The target was a cupin domain from Pseudonocardia, possibly one domain of a larger protein. Its binding site combined a stretch of β-strand with neighbouring loops, offering exposed backbone, small hydrophobic side chains and several charged groups.

Target sequence: MSDDVRIDGFVRHRGGPDGSGLLLSSANVPEIQNCLGVATVPEGVVAERETVHVTGEVMYVAAGSGELRKRGESLPFRQGDAIFIPAGEWHSLANTGTGDLVSVFSFPHPARPVSESRPAG

Starting nanobody sequence: EVQLVESGGGLVQAGGSLRLSCAASGSTSDFYYMRWYRQAPGKQRELVASITSRGSTKYVDSVKGRFTISRDNAENTLYLQMNSLKPEDTAVYYCWDFDRSPDFGNYWGQGTQVTVSS

All structures and outcomes were computed predictions, untested by experiment. Numbering ran sequentially along each chain, without an antibody scheme.

Initially, the binder's third complementarity-determining region (CDR3) laid Trp96, Phe98 and Asn106 against the target segment from Ala39 to Val45, with further contacts from CDR1 and the framework. Each mutant was built on the best design so far, called the template. Below, mutated residues belong to the binder and their contact partners to the target.

The first mutant had lysine in place of Arg35 in CDR1 and, in CDR3, tyrosine in place of Arg100 and Pro102 and leucine in place of Asn106. The arginines had formed salt bridges with target Asp100 and Glu48, respectively. Pro102 had rested on Ser117, and Asn106 on Ala39 and Thr40, hydrogen-bonding to the latter's backbone. The takeaway was that predicted binding deteriorated sharply. No reliable pose emerged, perhaps partly because charge pairing was disrupted.

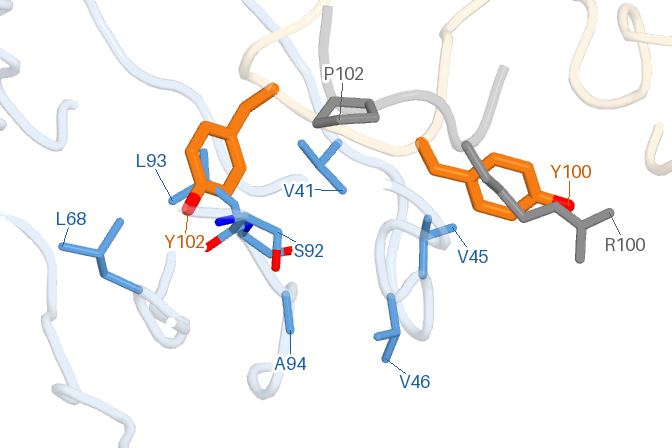
Tyrosine in place of Pro102 and Arg100, overlaid on the template's pose near target Val45 and Leu93, with old side chains gray, new ones orange and target residues blue. Throughout, dashed lines are the polar contacts of just the one model drawn; the text goes by what most predictions agree on, which may be fewer bonds.

The next carried glutamine in place of Tyr33, leucine in place of Phe98, and tyrosine in place of Pro102 and Phe104. Tyr33, in CDR1, had touched Pro42; Phe98 had covered Val41, Pro42 and Val45; Phe104 had grazed Glu57 and Arg112. Modelled binding trailed far behind the template's. Placement was uncertain, and leucine may have covered the hydrophobic patch less fully than a ring.

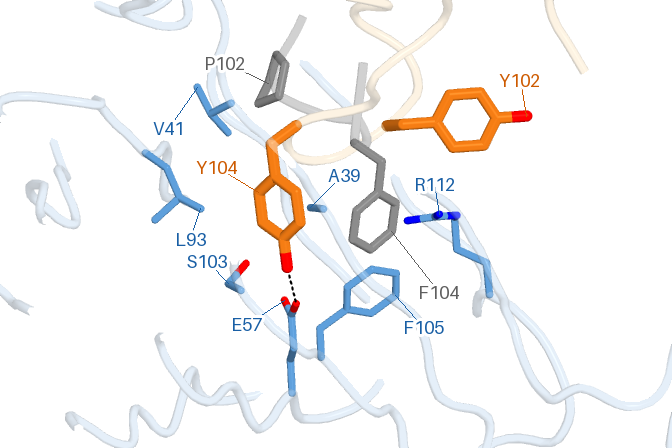
Tyrosine in place of Phe104 and Pro102, with target Glu57, Leu93 and Arg112.

Leucine in place of Phe98 recurred with arginine in place of Ser101, isoleucine in place of Pro102 and aspartate in place of Asn106. Ser101 had only brushed Arg49. According to the structural model, these mutations greatly decreased binding. New contacts could not be assigned, although losing both the aromatic ring and the rigid proline plausibly loosened CDR3.

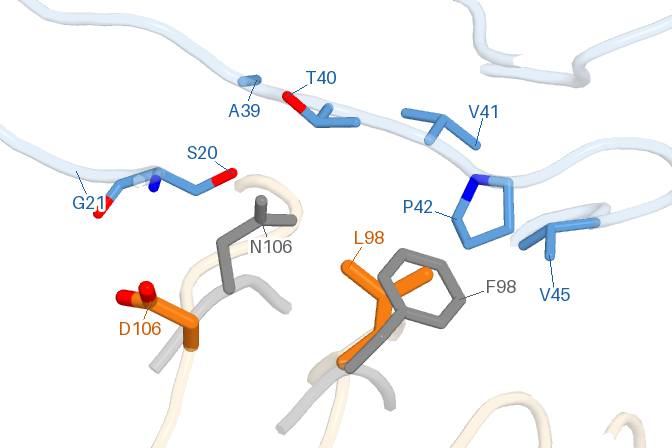
Aspartate in place of Asn106 and leucine in place of Phe98, with target Thr40, Pro42 and Val45.

Another mutant combined tryptophan in place of Tyr32, glycine in place of Tyr33 and valine in place of Ser101. Tyr32 had skimmed Val45, beside its neighbour's contact with Pro42. If these mutations were made, the prediction ran, binding would probably be compromised. No dependable pose explained why, though redistributing bulk may have spoiled the fit of CDR1.

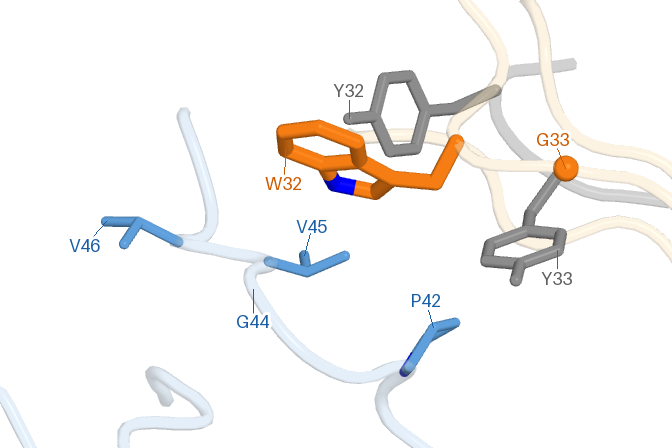
Tryptophan in place of Tyr32 and glycine in place of Tyr33, with target Pro42 and Val45.

Tryptophan in place of Tyr33, tyrosine in place of Phe98 and valine in place of Asn106 altered residues that had lain along target Ala39 to Val45. Relative to the template, computed binding deteriorated severely. The complex was poorly defined; larger rings might have crowded target Pro42, and valine's side chain could offer no hydrogen bond.

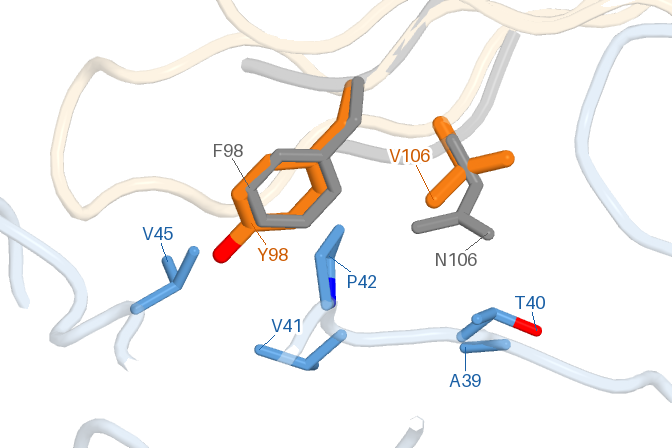
Tyrosine in place of Phe98 and valine in place of Asn106, overlaid on the template's pose near target Thr40 and Pro42.

Next came aspartate in place of Phe98, glutamine in place of Pro102 and valine in place of Phe104, whose predecessors had met the hydrophobic patch, Ser117 and, lightly, Arg112. The predictions read as a large loss in affinity. No convincing pose remained, possibly reflecting the cost of burying a carboxylate against valine and proline.

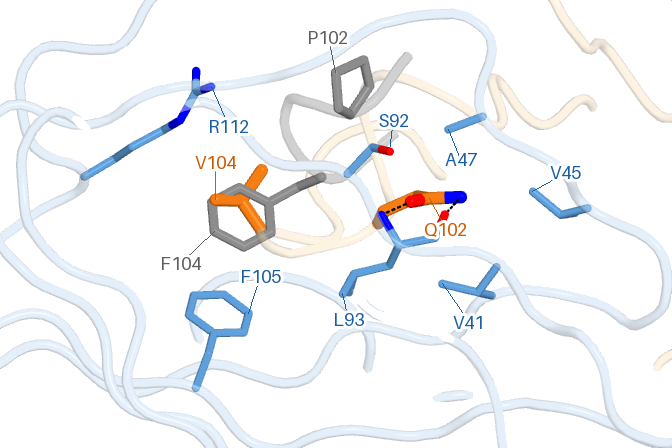
Valine in place of Phe104 and glutamine in place of Pro102, with target Val41, Leu93 and Arg112.

A double mutant had phenylalanine in place of Tyr33 and leucine in place of Trp96. Both original rings had contacted Pro42, and Trp96 also Thr40. The upshot was a steep fall in predicted binding. Although the pose was unresolved, removing the broad indole seemed a likelier cause than removing a hydroxyl.

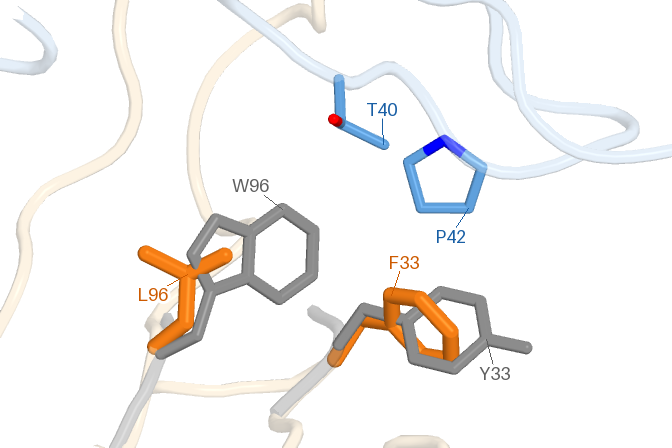
Phenylalanine in place of Tyr33 and leucine in place of Trp96, overlaid on the template's pose beside target Thr40 and Pro42.

Histidine in place of Arg35 and Asn106 accompanied asparagine in place of Trp96 and aspartate in place of Phe104. The former partners included target Asp100, Thr40 and Pro42. Expected binding fell far short of the template's. The binder could not be placed reliably, perhaps because shorter side chains sacrificed both the salt bridge and hydrophobic cover.

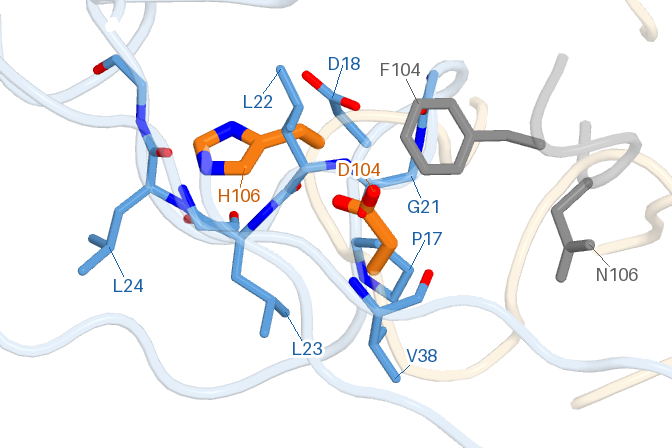
Histidine in place of Asn106 and aspartate in place of Phe104, overlaid on the template's pose near target Pro17, Ser20 and Val38.

The following mutant carried valine in place of Tyr33, arginine in place of Ser53, glycine in place of Ser101 and tyrosine in place of Phe104. Only Tyr33 had made a substantial contact, with Pro42; Ser53, in CDR2, had no regular partner. In the structural model, binding increased, and this became the template. Val33 still met Pro42, while Arg53 and Gly101 made no lasting contact. Tyr104 lay against Val41, Val45, Ala47 and Leu93, hydrogen-bonding to the backbones of the last two. Binder Lys58 gained a salt bridge to Glu43, while binder Trp108 lost its backbone bond to Gly19. Tyrosine's pairing of a ring with a hydroxyl plausibly helped, but was not tested alone.

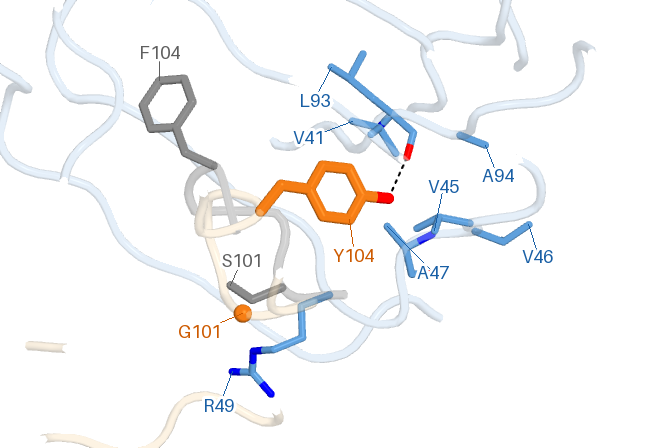
Tyrosine in place of Phe104 and glycine in place of Ser101, with target Val45, Ala47 and Leu93.

Glycine in place of that Tyr104 was then paired with lysine in place of Asp103, which had grazed Thr51, His53, Arg112 and Ser115. Were these mutations made, binding would be expected to stay about the same, so the template was retained. Neither new residue held a contact. Binder Gln39 and Arg45 gained contacts with Gly15 and Gly16, and binder Pro102 moved from Ser117 to Arg49. These may have compensated, but the tyrosine was apparently dispensable here.

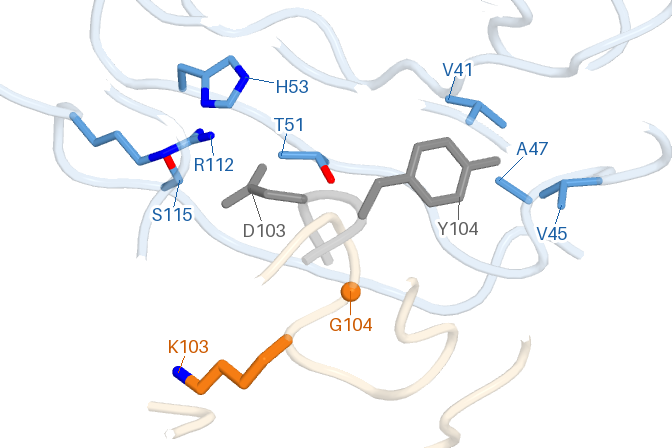
Glycine in place of Tyr104 and lysine in place of Asp103, with target Val45, His53 and Arg112.

A further mutant had tryptophan in place of Tyr32, threonine in place of Asp103, and phenylalanine in place of Trp96 and Tyr104. Both tyrosines had leaned on Val45, and Trp96 on Thr40 and Pro42. Against the template, modelled binding deteriorated greatly. No trustworthy pose was found; since Tyr104 had proved replaceable, the resized rings at positions 32 and 96 were likelier causes.

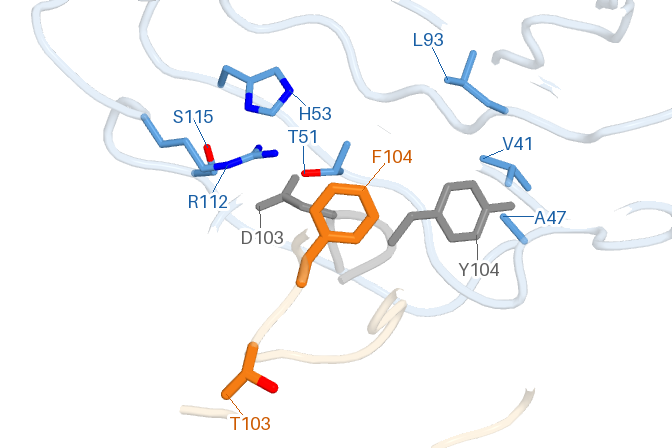
Phenylalanine in place of Tyr104 and threonine in place of Asp103, overlaid on the template's pose near target Ala47, His53 and Leu93.

Glutamate in place of Val33 came with leucine in place of Arg100. The valine had touched Pro42, and the arginine had paired with Glu48. The computed result suggested a gain in affinity, and both mutations were carried forward. Glu33 kept the Pro42 contact, and Leu100 settled against Val45 and Glu48. Binder Arg45 and Trp108 gained contacts with Gly16 and Asp18, although binder Lys58 lost its salt bridge. Nonpolar packing may have suited this loop better than an exposed ion pair, but the two mutations were not separated.

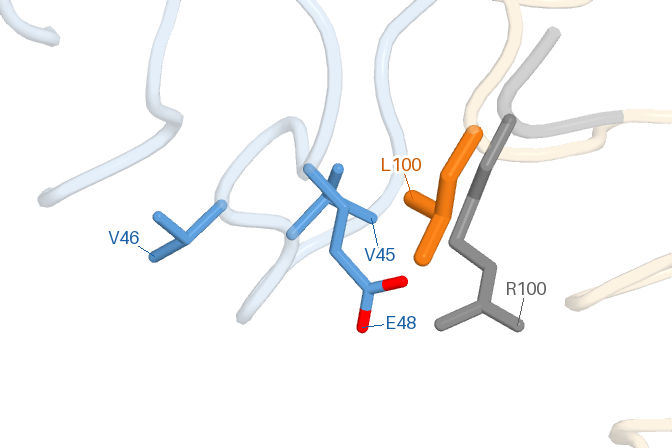
Leucine in place of Arg100, with target Val45, Val46 and Glu48.

Threonine in place of Tyr32 was tested with asparagine in place of Asp103. Tyr32 had by then covered Pro42 and Val45, while Asp103 had brushed Arg112. The conclusion was that predicted binding worsened markedly. Asn103 still brushed Arg112, but Thr32 reached only Val45. The binder shifted, its Trp96 leaving Thr40 and its Glu1 pairing with Arg112, which suggested that the ring had helped to set its orientation.

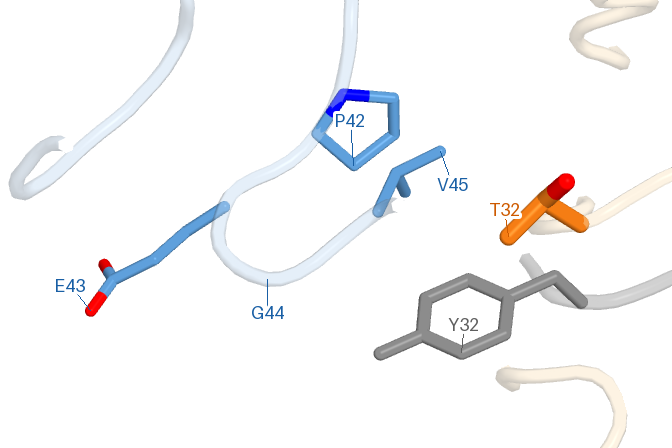
Threonine in place of Tyr32, with target Pro42, Glu43 and Val45.

Tyrosine in place of Phe98 and isoleucine in place of Pro102 joined glutamine in place of Asn106 and leucine in place of Tyr107. The old residues had met the hydrophobic patch, Ser117, Thr40 and, faintly, Gly19. Computed binding lagged far behind the template's. The pose was indeterminate; the added hydroxyl and longer amide may have fitted poorly against the target strand.

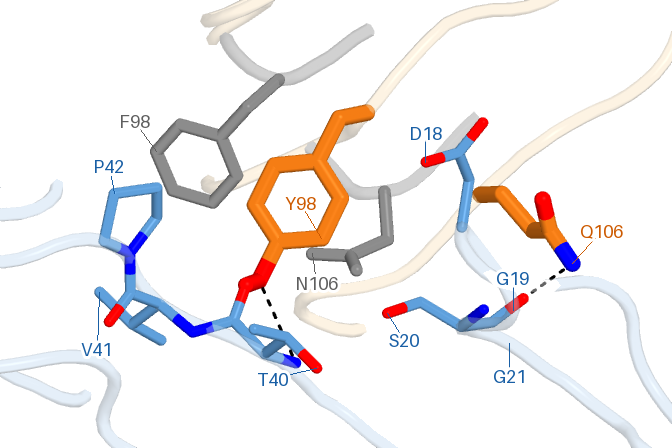
Tyrosine in place of Phe98 and glutamine in place of Asn106, with target Thr40, Val41 and Pro42.

A related mutant had isoleucine in place of Pro102 and Tyr107, asparagine in place of Asp103 and threonine in place of Asn106. The main former partners were Ser117, Ala39 and Thr40. The structural model indicated a large decrease in binding. It gave no clear pose despite an intact Phe98, so the β-branched residues may have distorted CDR3.

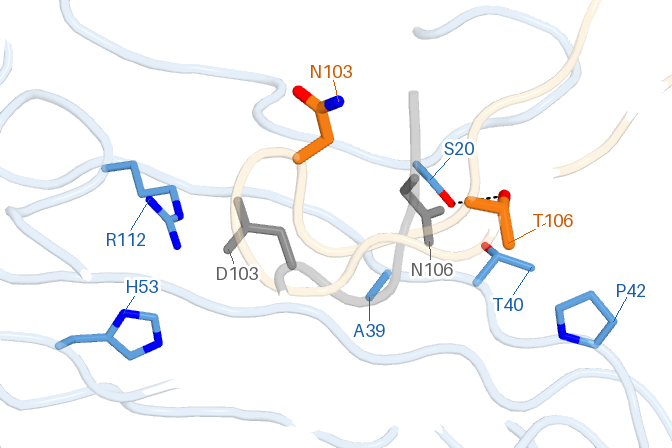
Threonine in place of Asn106 and asparagine in place of Asp103, with target Ala39, Thr40 and Arg112.

Asparagine in place of Asp30, leucine in place of Gly105 and aspartate in place of Asn106 followed. Only Asn106 had consistently engaged the target, at Ala39 and Thr40. If these mutations were made, binding was predicted to improve, and the mutant became the template. Asp106 preserved those contacts and the backbone hydrogen bond, Leu105 grazed Arg112, and Asn30 remained unpartnered. Binder Tyr32 and Tyr104 gained hydrogen bonds to the backbones of Glu43 and Glu48, while binder Pro102 left Ser117 and Leu100 left Glu48. The benefit may thus have been indirect, perhaps through a less flexible CDR3.

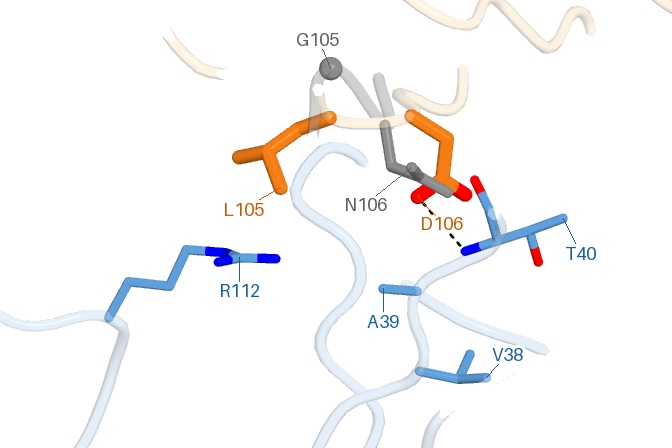
Aspartate in place of Asn106 and leucine in place of Gly105, with target Ala39, Thr40 and Arg112.

Histidine in place of Tyr32, tryptophan in place of Phe98 and serine in place of Pro102 were then combined. Both original rings had covered Pro42 and Val45, and the proline had come to rest on Arg49. Relative to the template, expected binding dropped steeply. Contacts were unresolved, but the patch may have accommodated only particular ring shapes.

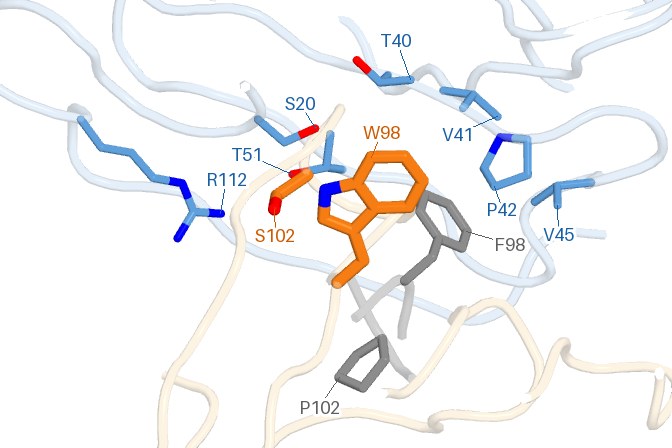
Tryptophan in place of Phe98 and serine in place of Pro102, with target Thr40, Pro42 and Val45.

Another mutant carried proline in place of Phe98, tyrosine in place of Pro102, histidine in place of Tyr104 and asparagine in place of Asp106. The replaced residues had lined the target between Ala39 and Arg49. The modelling pointed to a major loss in affinity. No credible pose survived; with asparagine previously tolerated, moving the loop's proline and removing Phe98 seemed likelier explanations.

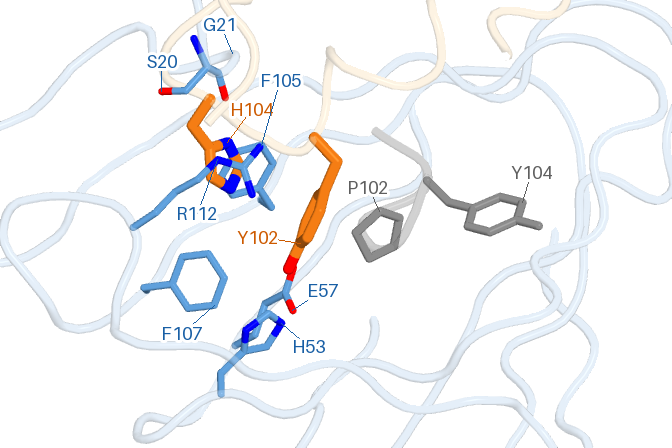
Histidine in place of Tyr104 and tyrosine in place of Pro102, overlaid on the template's pose near target His53, Glu57 and Arg112.

The best design carried Asn30, Glu33, Arg53, Leu100, Gly101, Tyr104, Leu105 and Asp106. Its predicted binding far surpassed that of the starting nanobody, and its interface was modelled with confidence.

Final sequence: EVQLVESGGGLVQAGGSLRLSCAASGSTSNFYEMRWYRQAPGKQRELVASITRRGSTKYVDSVKGRFTISRDNAENTLYLQMNSLKPEDTAVYYCWDFDLGPDYLDYWGQGTQVTVSS

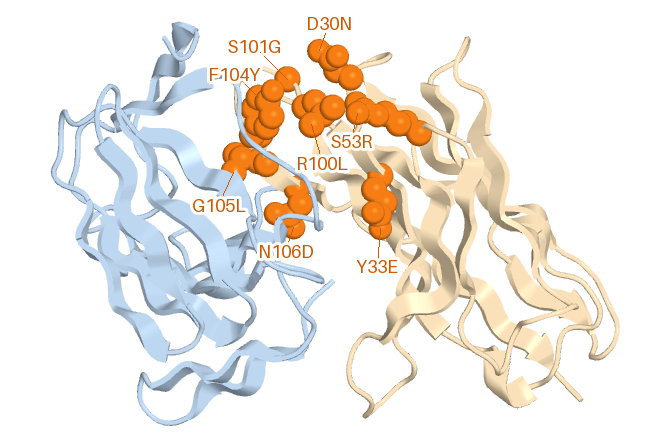
The whole final complex, with the target pale blue, the binder pale orange and side chains differing from the start as orange spheres.

Overall, the predictions favoured aromatic cover of target Thr40, Val41, Pro42 and Val45 by binder Tyr32, Trp96 and Phe98. Around this core they favoured binder Arg35 opposite target Asp100, proline at position 102, and a short polar residue, aspartate or asparagine, at 106 against the Thr40 backbone. Further hydrogen bonds to target backbone came from binder Tyr32 and Tyr104 and from framework Arg45 and Trp108. Binder positions 33, 100 and 104 allowed more freedom, with valine or glutamate, leucine and tyrosine, respectively, appearing in improved designs. The predictions argued against replacing Arg35 or Pro102, or exchanging the core rings even for other aromatics. Every mutant that did so fared worse, although each carried other mutations, leaving the individual requirements as inferences.